# Fitting a minibinder to a COQ10 START domain

An oily surface with charged edges poses a double problem: a binder has to cover the nonpolar groups while leaving nearby charges with water or a suitable partner. This site, on a coenzyme Q-binding protein COQ10 START domain-containing protein from the Terrabacteria group, spreads that problem across helix, strand and loop.

Target sequence: MAVGTGGGASGGRPDGLDSADPGAVERRVFVHATPRIVWATLHDPAATGLLFPELKLGPAAPAWPAAATTRSARARLGLLRDTARVESLEARPEARFRVRVTASGFDSEWSWRLEPVAGGTRVIHAATFEPFDRWTGILVRLGRATLASRVEAHLRELKDRAEAAQRASNPVT

Starting 80-residue minibinder: MIDEEIKKLMEEIEKELKKLGDDYNHLKNALSFAQFLFDETVKRAAETSSEEARRAYEAFKKKLKKALKMFLKEVEELSR

Predicted starting complex, target first:
């Protein structure tokens, strides 16, 4: 996270999520769209690939994405076809969305924060991985650059779609 | 070269893992994650124009190869 350089009186870095955790990756992007449009884009059922391109999500519970609601999913990771479970941990409209994805080899937590700024929204996207065995743990550490690039790709896709949606709404009326 | 060596190692590990029962599914999951990371790294290396990123991907491949050799040895010991 680029914001970690500021050094405050309370701890030097603004957030512990992206700091020393070897299983964490975090990136951010500026989006030329309102938080409402970004939120709607993130939760668009037709754009489930923005959340988890490796997963085919099952039907949403009626209250999805409210906290504690879940969805089943099918995952493909190399040779395994696995059942995964996606649980919403927090869904604050236009502000923050967090989910836990539980698969056979690891838990992961994925988050989006939407911060209104002049001209649009700053989106902070992060993932953390909690492996169940030491080999997966080694691989998460070794693959940190690749996982970070994937988080960046998620952000770019969200940015592109949200900005297109904003443009479509601008010549209204 | 190194991509082919990594693919061969993963194939050898898969062959040995098929000999093991459900108590070792976590090792099968780890191999699948290694395949995912390798495939994604190859894709990202082909898409980037950043020399810094390309060097990081090559460093990852070297470390992955070393880890896979150790992984194979462990699986072979379990499958005897």
């Amino acid at each position: 996270m680029a914001v970690g350089t500021g050094g405050g009186a309370s701890g030097g870095r603004p957030d512990g999520l992206d700091s020393a955790d070897p299983g964490a990756v975090e990136r951010r992007v500026f989006v030329h769209a309102t938080p409402r449009i970004v939120w709607a884009t993130l939760h668009d059922p037709a754009a489930t690939g923005l959340l988890f391109p490796e997963l085919k999500l099952g039907p949403a519970a009626p209250a999805w994405p409210a906290a504690a609601t879940t969805r089943s999913a099918r995952a493909r990771l190399g040779l395994l076809r696995d059942t995964a479970r996606v649980e919403s941990l927090e869904a604050r409209p236009e502000a923050r969305f967090r989910v836990r994805v539980t698969a056979s080899g690891f838990d992961s937590e994925w988050s989006w924060r939407l911060e209104p700024v002049a001209g649009g929204t700053r989106v902070i996207h992060a993932a953390t991985f909690e492996p169940f065995d030491r080999w997966t743990g080694i691989l998460v550490r070794l693959g940190r650059a690749t996982l970070a690039s994937r988080v960046e790709a998620h952000l770019r896709e969200l940015k592109d779609r949200a900005e297109a949606a904003q443009r479509a709404s601008n010549p209204v009326t | 070269m190194i991509d082919e060596e990594i693919k061969k190692l993963m194939e050898e590990i898969e062959k040995e893992l098929k000999k093991l029962g459900d108590d070792y599914n976590h090792l099968k999951n780890a191999l699948s994650f290694a395949q995912f990371l390798f495939d994604e790294t190859v894709k990202r290396a082909a898409e980037t124009s950043s020399e810094e990123a390309r060097r990081a991907y090559e460093a990852f491949k070297k470390k992955l190869k070393k880890a896979l050799k150790m992984f194979l040895k462990e699986v072979e010991e379990l499958s005897r």

All structures and binding effects here are computed, and none has been tested by experiment.

The binder's second helix lies against target L77, L80 and L139, while its third meets target W135 and L142. Each variant makes replacements in the reference, the best binder so far, beginning with the starting design.

## 1. L37I and E40A

Together, L37I and E40A are predicted to be neutral. On the second helix, I37 keeps leucine's contacts with target G143 and L147 but loses L139, while A40 gives up a salt bridge to target R150. Binder L64 gains contact with target L142, which may compensate. The reference stays.

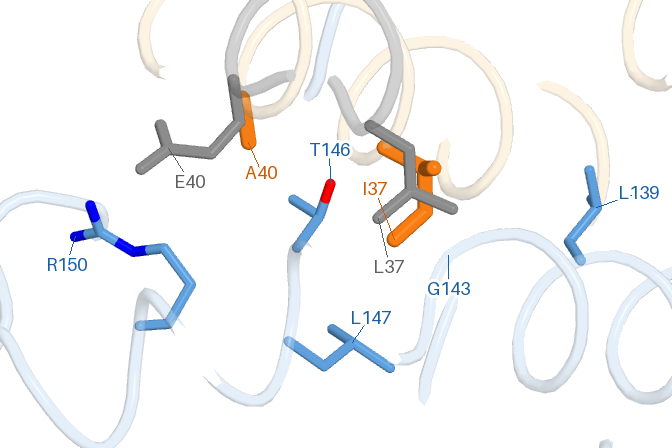
L37I and E40A near target L139, L147 and R150, with old side chains gray, new ones orange and target residues blue. Each close-up shows one of several predicted models, with close polar atoms joined by dashes; some don't hold up in repeat predictions, and the text doesn't count them.

## 2. L27F, A34V and Q35E

The combination of L27F, A34V and Q35E is predicted to weaken binding greatly. In the reference, L27 grazes target W135, A34 rests against target L139, and Q35 hydrogen-bonds to the backbone of target L79. The variant yields no reliable bound structure, so crowding by valine or loss of glutamine's hydrogen-bond donor are only possibilities. It is dropped.

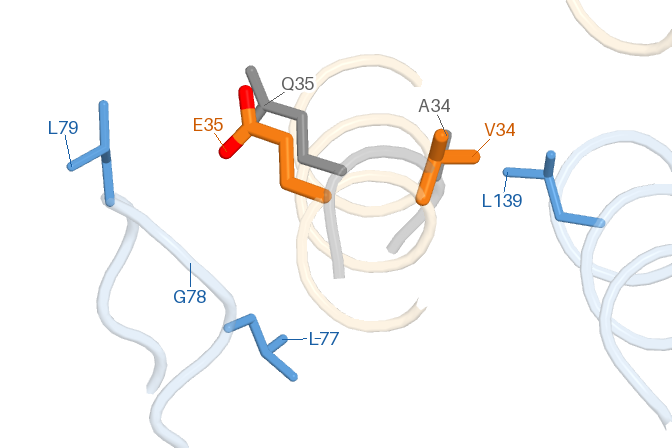
Q35E and A34V with target L77, G78, L79 and L139.

## 3. N29F

N29F is predicted to strengthen binding. This second-helix asparagine touches the target loop at S104 and G105, hydrogen-bonding to the S104 backbone. Phenylalanine loses the bond but keeps the packing and extends it to target L77, L80, D82, A103 and F106. Covering this largely nonpolar patch probably outweighs the polar interaction. The variant becomes the reference.

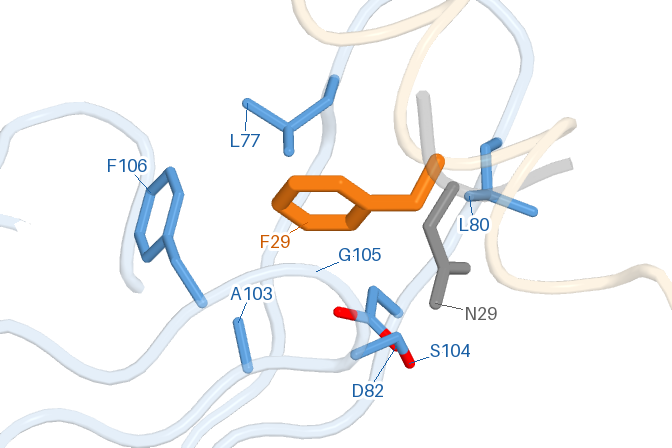
N29F among target L77, L80, D82 and A103 through F106.

## 4. F33L

F33L is predicted to be tolerated, with no gain. Midway along the second helix, phenylalanine meets target F106, L139, V140 and L147, whereas leucine retains only L139. New contacts from binder F29 to target T136 and binder L64 to target L142 may offset the loss. The reference keeps F33.

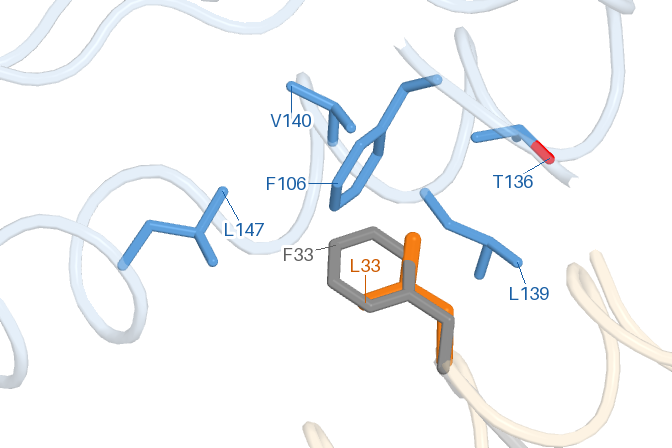
F33L with target F106, L139, V140 and L147.

## 5. K28Q and A34G

With K28Q and A34G, predicted affinity is essentially unchanged. Neither residue at binder position 28 engages the target consistently, and glycine at 34 only brushes target L139. Alanine's methyl group therefore seems to contribute little. Neither replacement is kept.

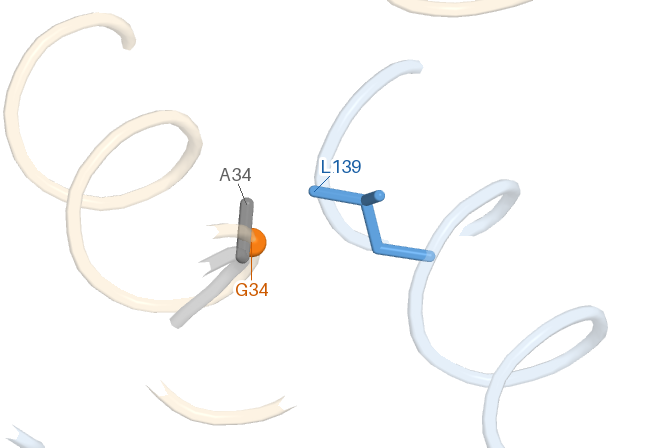
A34G beside target L139.

## 6. E40M and M70E

The pair E40M and M70E is predicted to be neutral. M40 lies against target T146 and R150 as glutamate does, but without the salt bridge. On the third helix, E70 preserves methionine's contact with target W135. Both side chains have flexible carbon stems, which may explain the retained packing. The reference is unchanged.

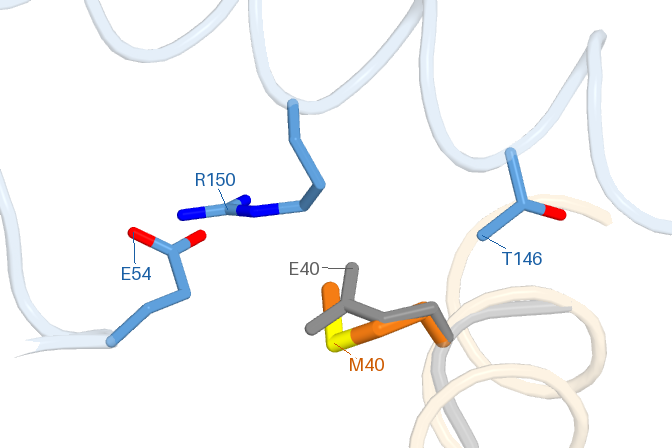
E40M near target E54, T146 and R150.

## 7. E14W, H26K and A67V

A variant with E14W, H26K and A67V is predicted to bind better. On the first helix, W14 reaches target L79, where the reference glutamate has no lasting contact. K26 keeps target D133 and adds F132. On the third helix, V67 settles against target W135 and I138, which alanine only skims. Added nonpolar packing plausibly helps, though no single replacement can take the credit. All three enter the reference.

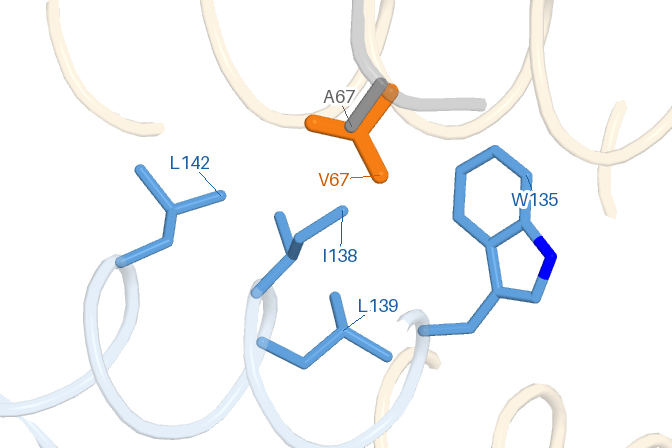
A67V with target W135, I138, L139 and L142.

## 8. F33L and D39E

Combining F33L with D39E leaves predicted affinity about the same. L33 again holds only target L139, E39 grazes target G78, and binder W14 loses target L79. The contacts do not explain why the reduced packing costs so little. Neither replacement is carried forward.

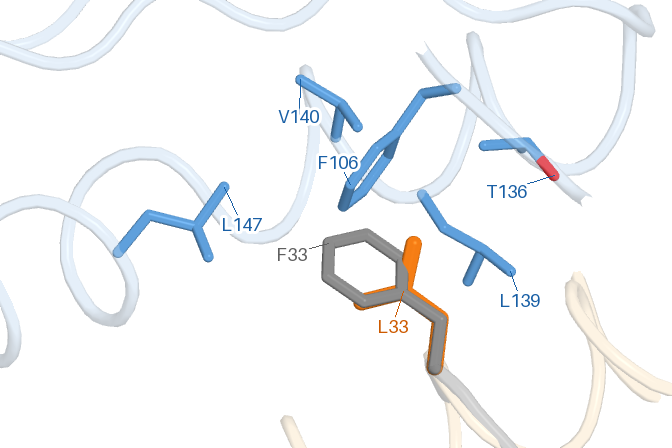
F33L near target F106, T136, L139, V140 and L147.

## 9. S32G and R44F

S32G with R44F is predicted to be advantageous. Glycine gives up serine's hydrogen bonds to the backbone of target L77 and L80. Farther along the second helix, R44 touches target S149 but sits near the like charge of target R156; F44 instead lies across target T146, S149, R150 and A153.

Binder E40 also regains its salt bridge to target R150, and binder Y57 meets target A145 and hydrogen-bonds to S149. Broader packing and less repulsion are likely explanations, although the two replacements are not tested separately. Both join the reference.

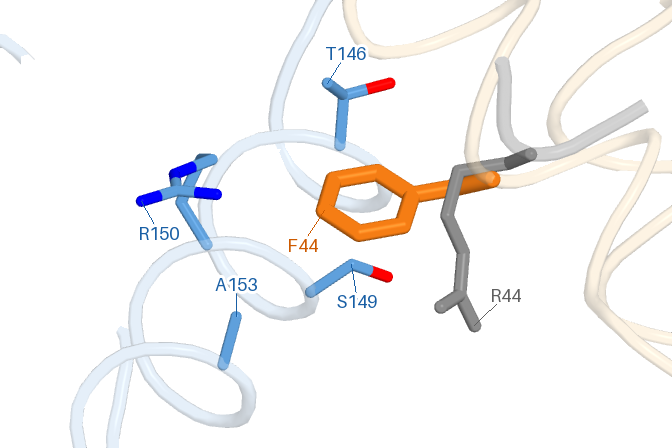
R44F with target T146, S149, R150 and A153.

## 10. F33M and E40K

With F33M and E40K, predicted affinity is lower. M33 retains only target F106, and K40 turns the salt bridge with target R150 into a meeting of positive charges. Since earlier variants tolerate less packing at 33 and uncharged residues at 40, repulsion is the likelier cause, though methionine may contribute. The reference stands.

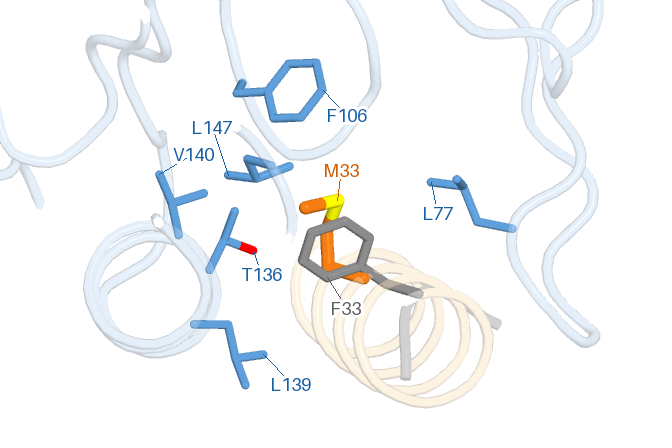
F33M among target F106, L139, V140 and L147.

## 11. L27Y

L27Y is predicted to be neutral. Tyrosine on the second helix rests against target W135, which leucine scarcely reaches, while binder K26 loses contact with target D133. The gain and loss may cancel. L27 remains.

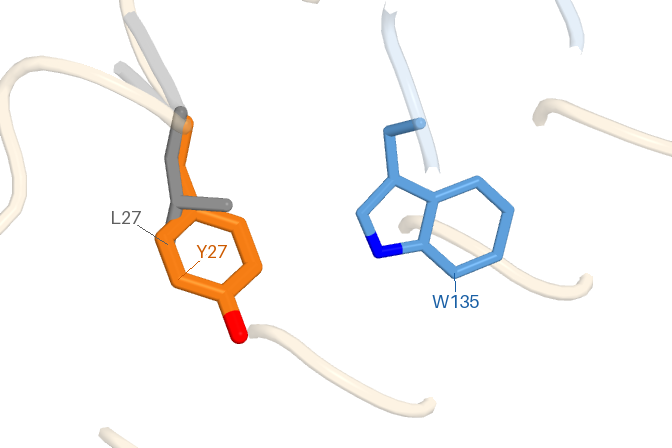
L27Y beside target W135.

## 12. L37V, T41L and F71E

Together, L37V, T41L and F71E are predicted to be severely damaging. In the reference, L37 covers target L139, G143, T146 and L147, T41 hydrogen-bonds to target T146, and F71 leans on target W135. No dependable complex emerges for the variant. A shorter side chain, a missing hydroxyl or a charge beside tryptophan could each be responsible, and all are discarded.

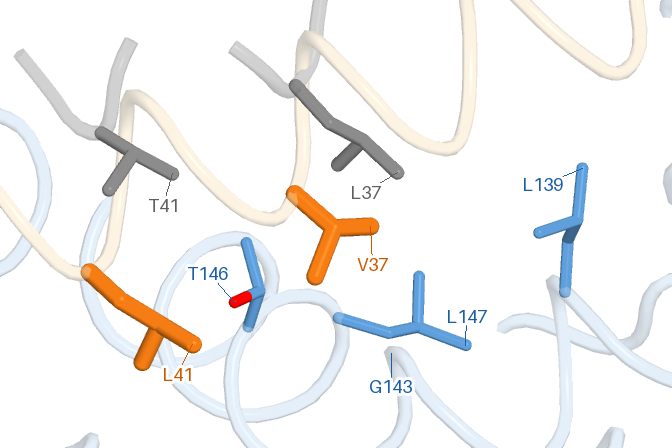
L37V and T41L with target L139, G143, T146 and L147.

## 13. F71M

F71M is predicted to leave binding much as it is. Methionine preserves this third-helix contact with target W135, which binder L27 now also meets. A flexible nonpolar side chain apparently serves as well as a ring here. The reference retains F71.

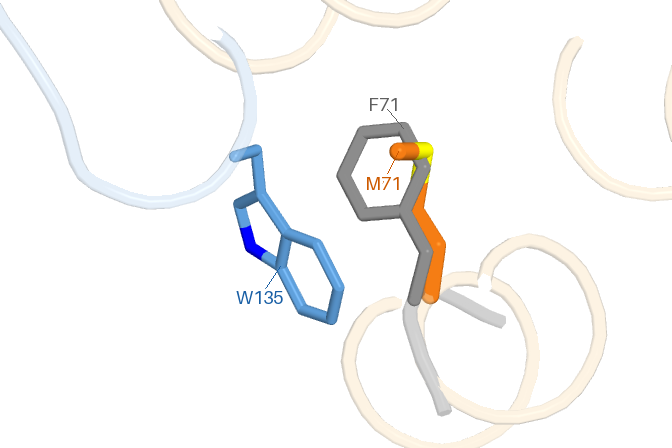
F71M next to target W135.

## 14. L27I and L64Y

The variant carrying L27I and L64Y is predicted to bind far worse. I27 loses leucine's faint contact with target W135, while Y64 on the third helix presses against target L142. Elsewhere, binder Q35 loses target G78 and its hydrogen bond to the L79 backbone, and binder K26 loses target D133. The bulky tyrosine may shift how the binder sits, but isoleucine's role cannot be excluded. Neither is kept.

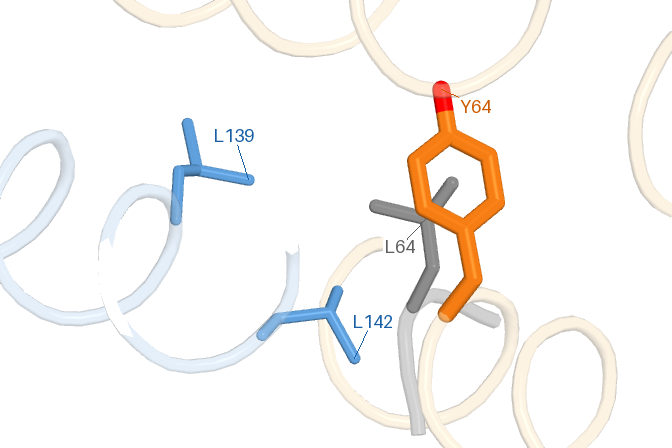
L64Y near target L139 and L142.

## 15. F29K, L37N and F71M

The set F29K, L37N and F71M is predicted to be strongly deleterious. K29 forms a salt bridge with target D107 but abandons target L77, L80, D82, A103 and F106. N37 only skims the target helix, and M71 still meets target W135. Because F71M alone is predicted to be neutral, the polar replacements at 29 and 37 are the likely cause, singly or together. The variant is set aside.

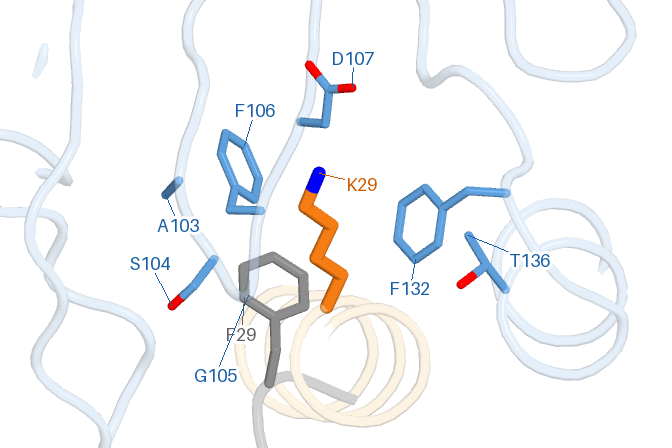
F29K with target A103, S104, G105, F106 and D107.

## 16. L27M and F60L

L27M and F60L are predicted to be tolerated, without improvement. M27 stays at the fringe of target W135, and L60 on the third helix keeps phenylalanine's contacts with target L142 and G143. Leucine seems large enough for this patch, perhaps helped by binder L64 now meeting target L142. The reference holds.

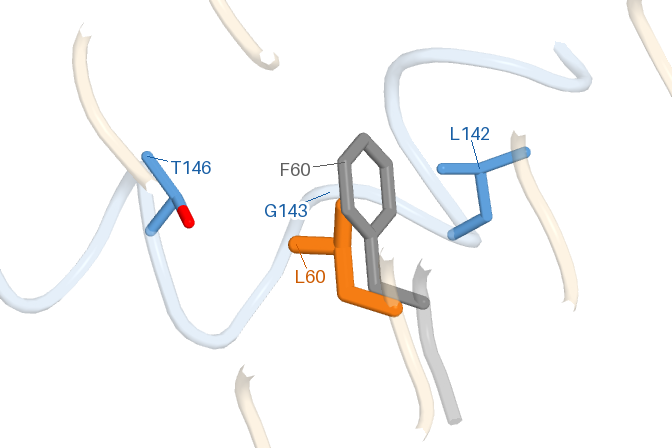
F60L beside target L142, G143 and T146.

## What this target wants

The best design is variant 9, carrying E14W, H26K, N29F, S32G, R44F and A67V. It is predicted to bind far better than the start, with a confidently modeled interface.

Final sequence: MIDEEIKKLMEEIWKELKKLGDDYNKLKFALGFAQFLFDETVKFAAETSSEEARRAYEAFKKKLKKVLKMFLKEVEELSR

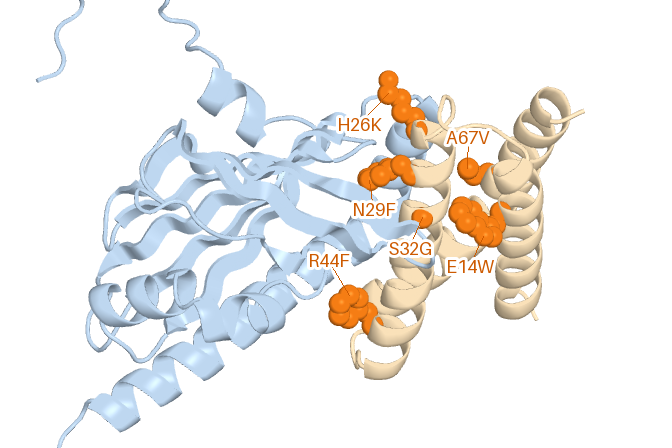
The final complex, with the target pale blue, the binder pale orange and side chains that differ from the start as orange spheres.

The predictions favor a broad nonpolar face on the binder's second helix. The clearest case is an aromatic ring at 29, spanning target L77, L80 and F106. Binder F33, F36 and L37 continue that face, with leucine tolerated at 33 and isoleucine at 37. F44, favored together with G32, extends it toward target A153.

On the third helix, the models favor nonpolar side chains at 60, against target L142, and at 67 and 71, around target W135. Rings appear optional at 60 and 71. Binder Q35, T41, Y57 and E74 supply hydrogen bonds, though their individual value is untested, while the salt bridge from binder E40 appears dispensable.

The choices to avoid all come from combined replacements, so each is tentative. The predictions disfavor lysine at 29 with a polar residue at 37, a positive charge at 40 beside target R150, a bulky ring at 64, and changes that disturb hydrogen bonding at 35 or 41 along with the neighboring packing.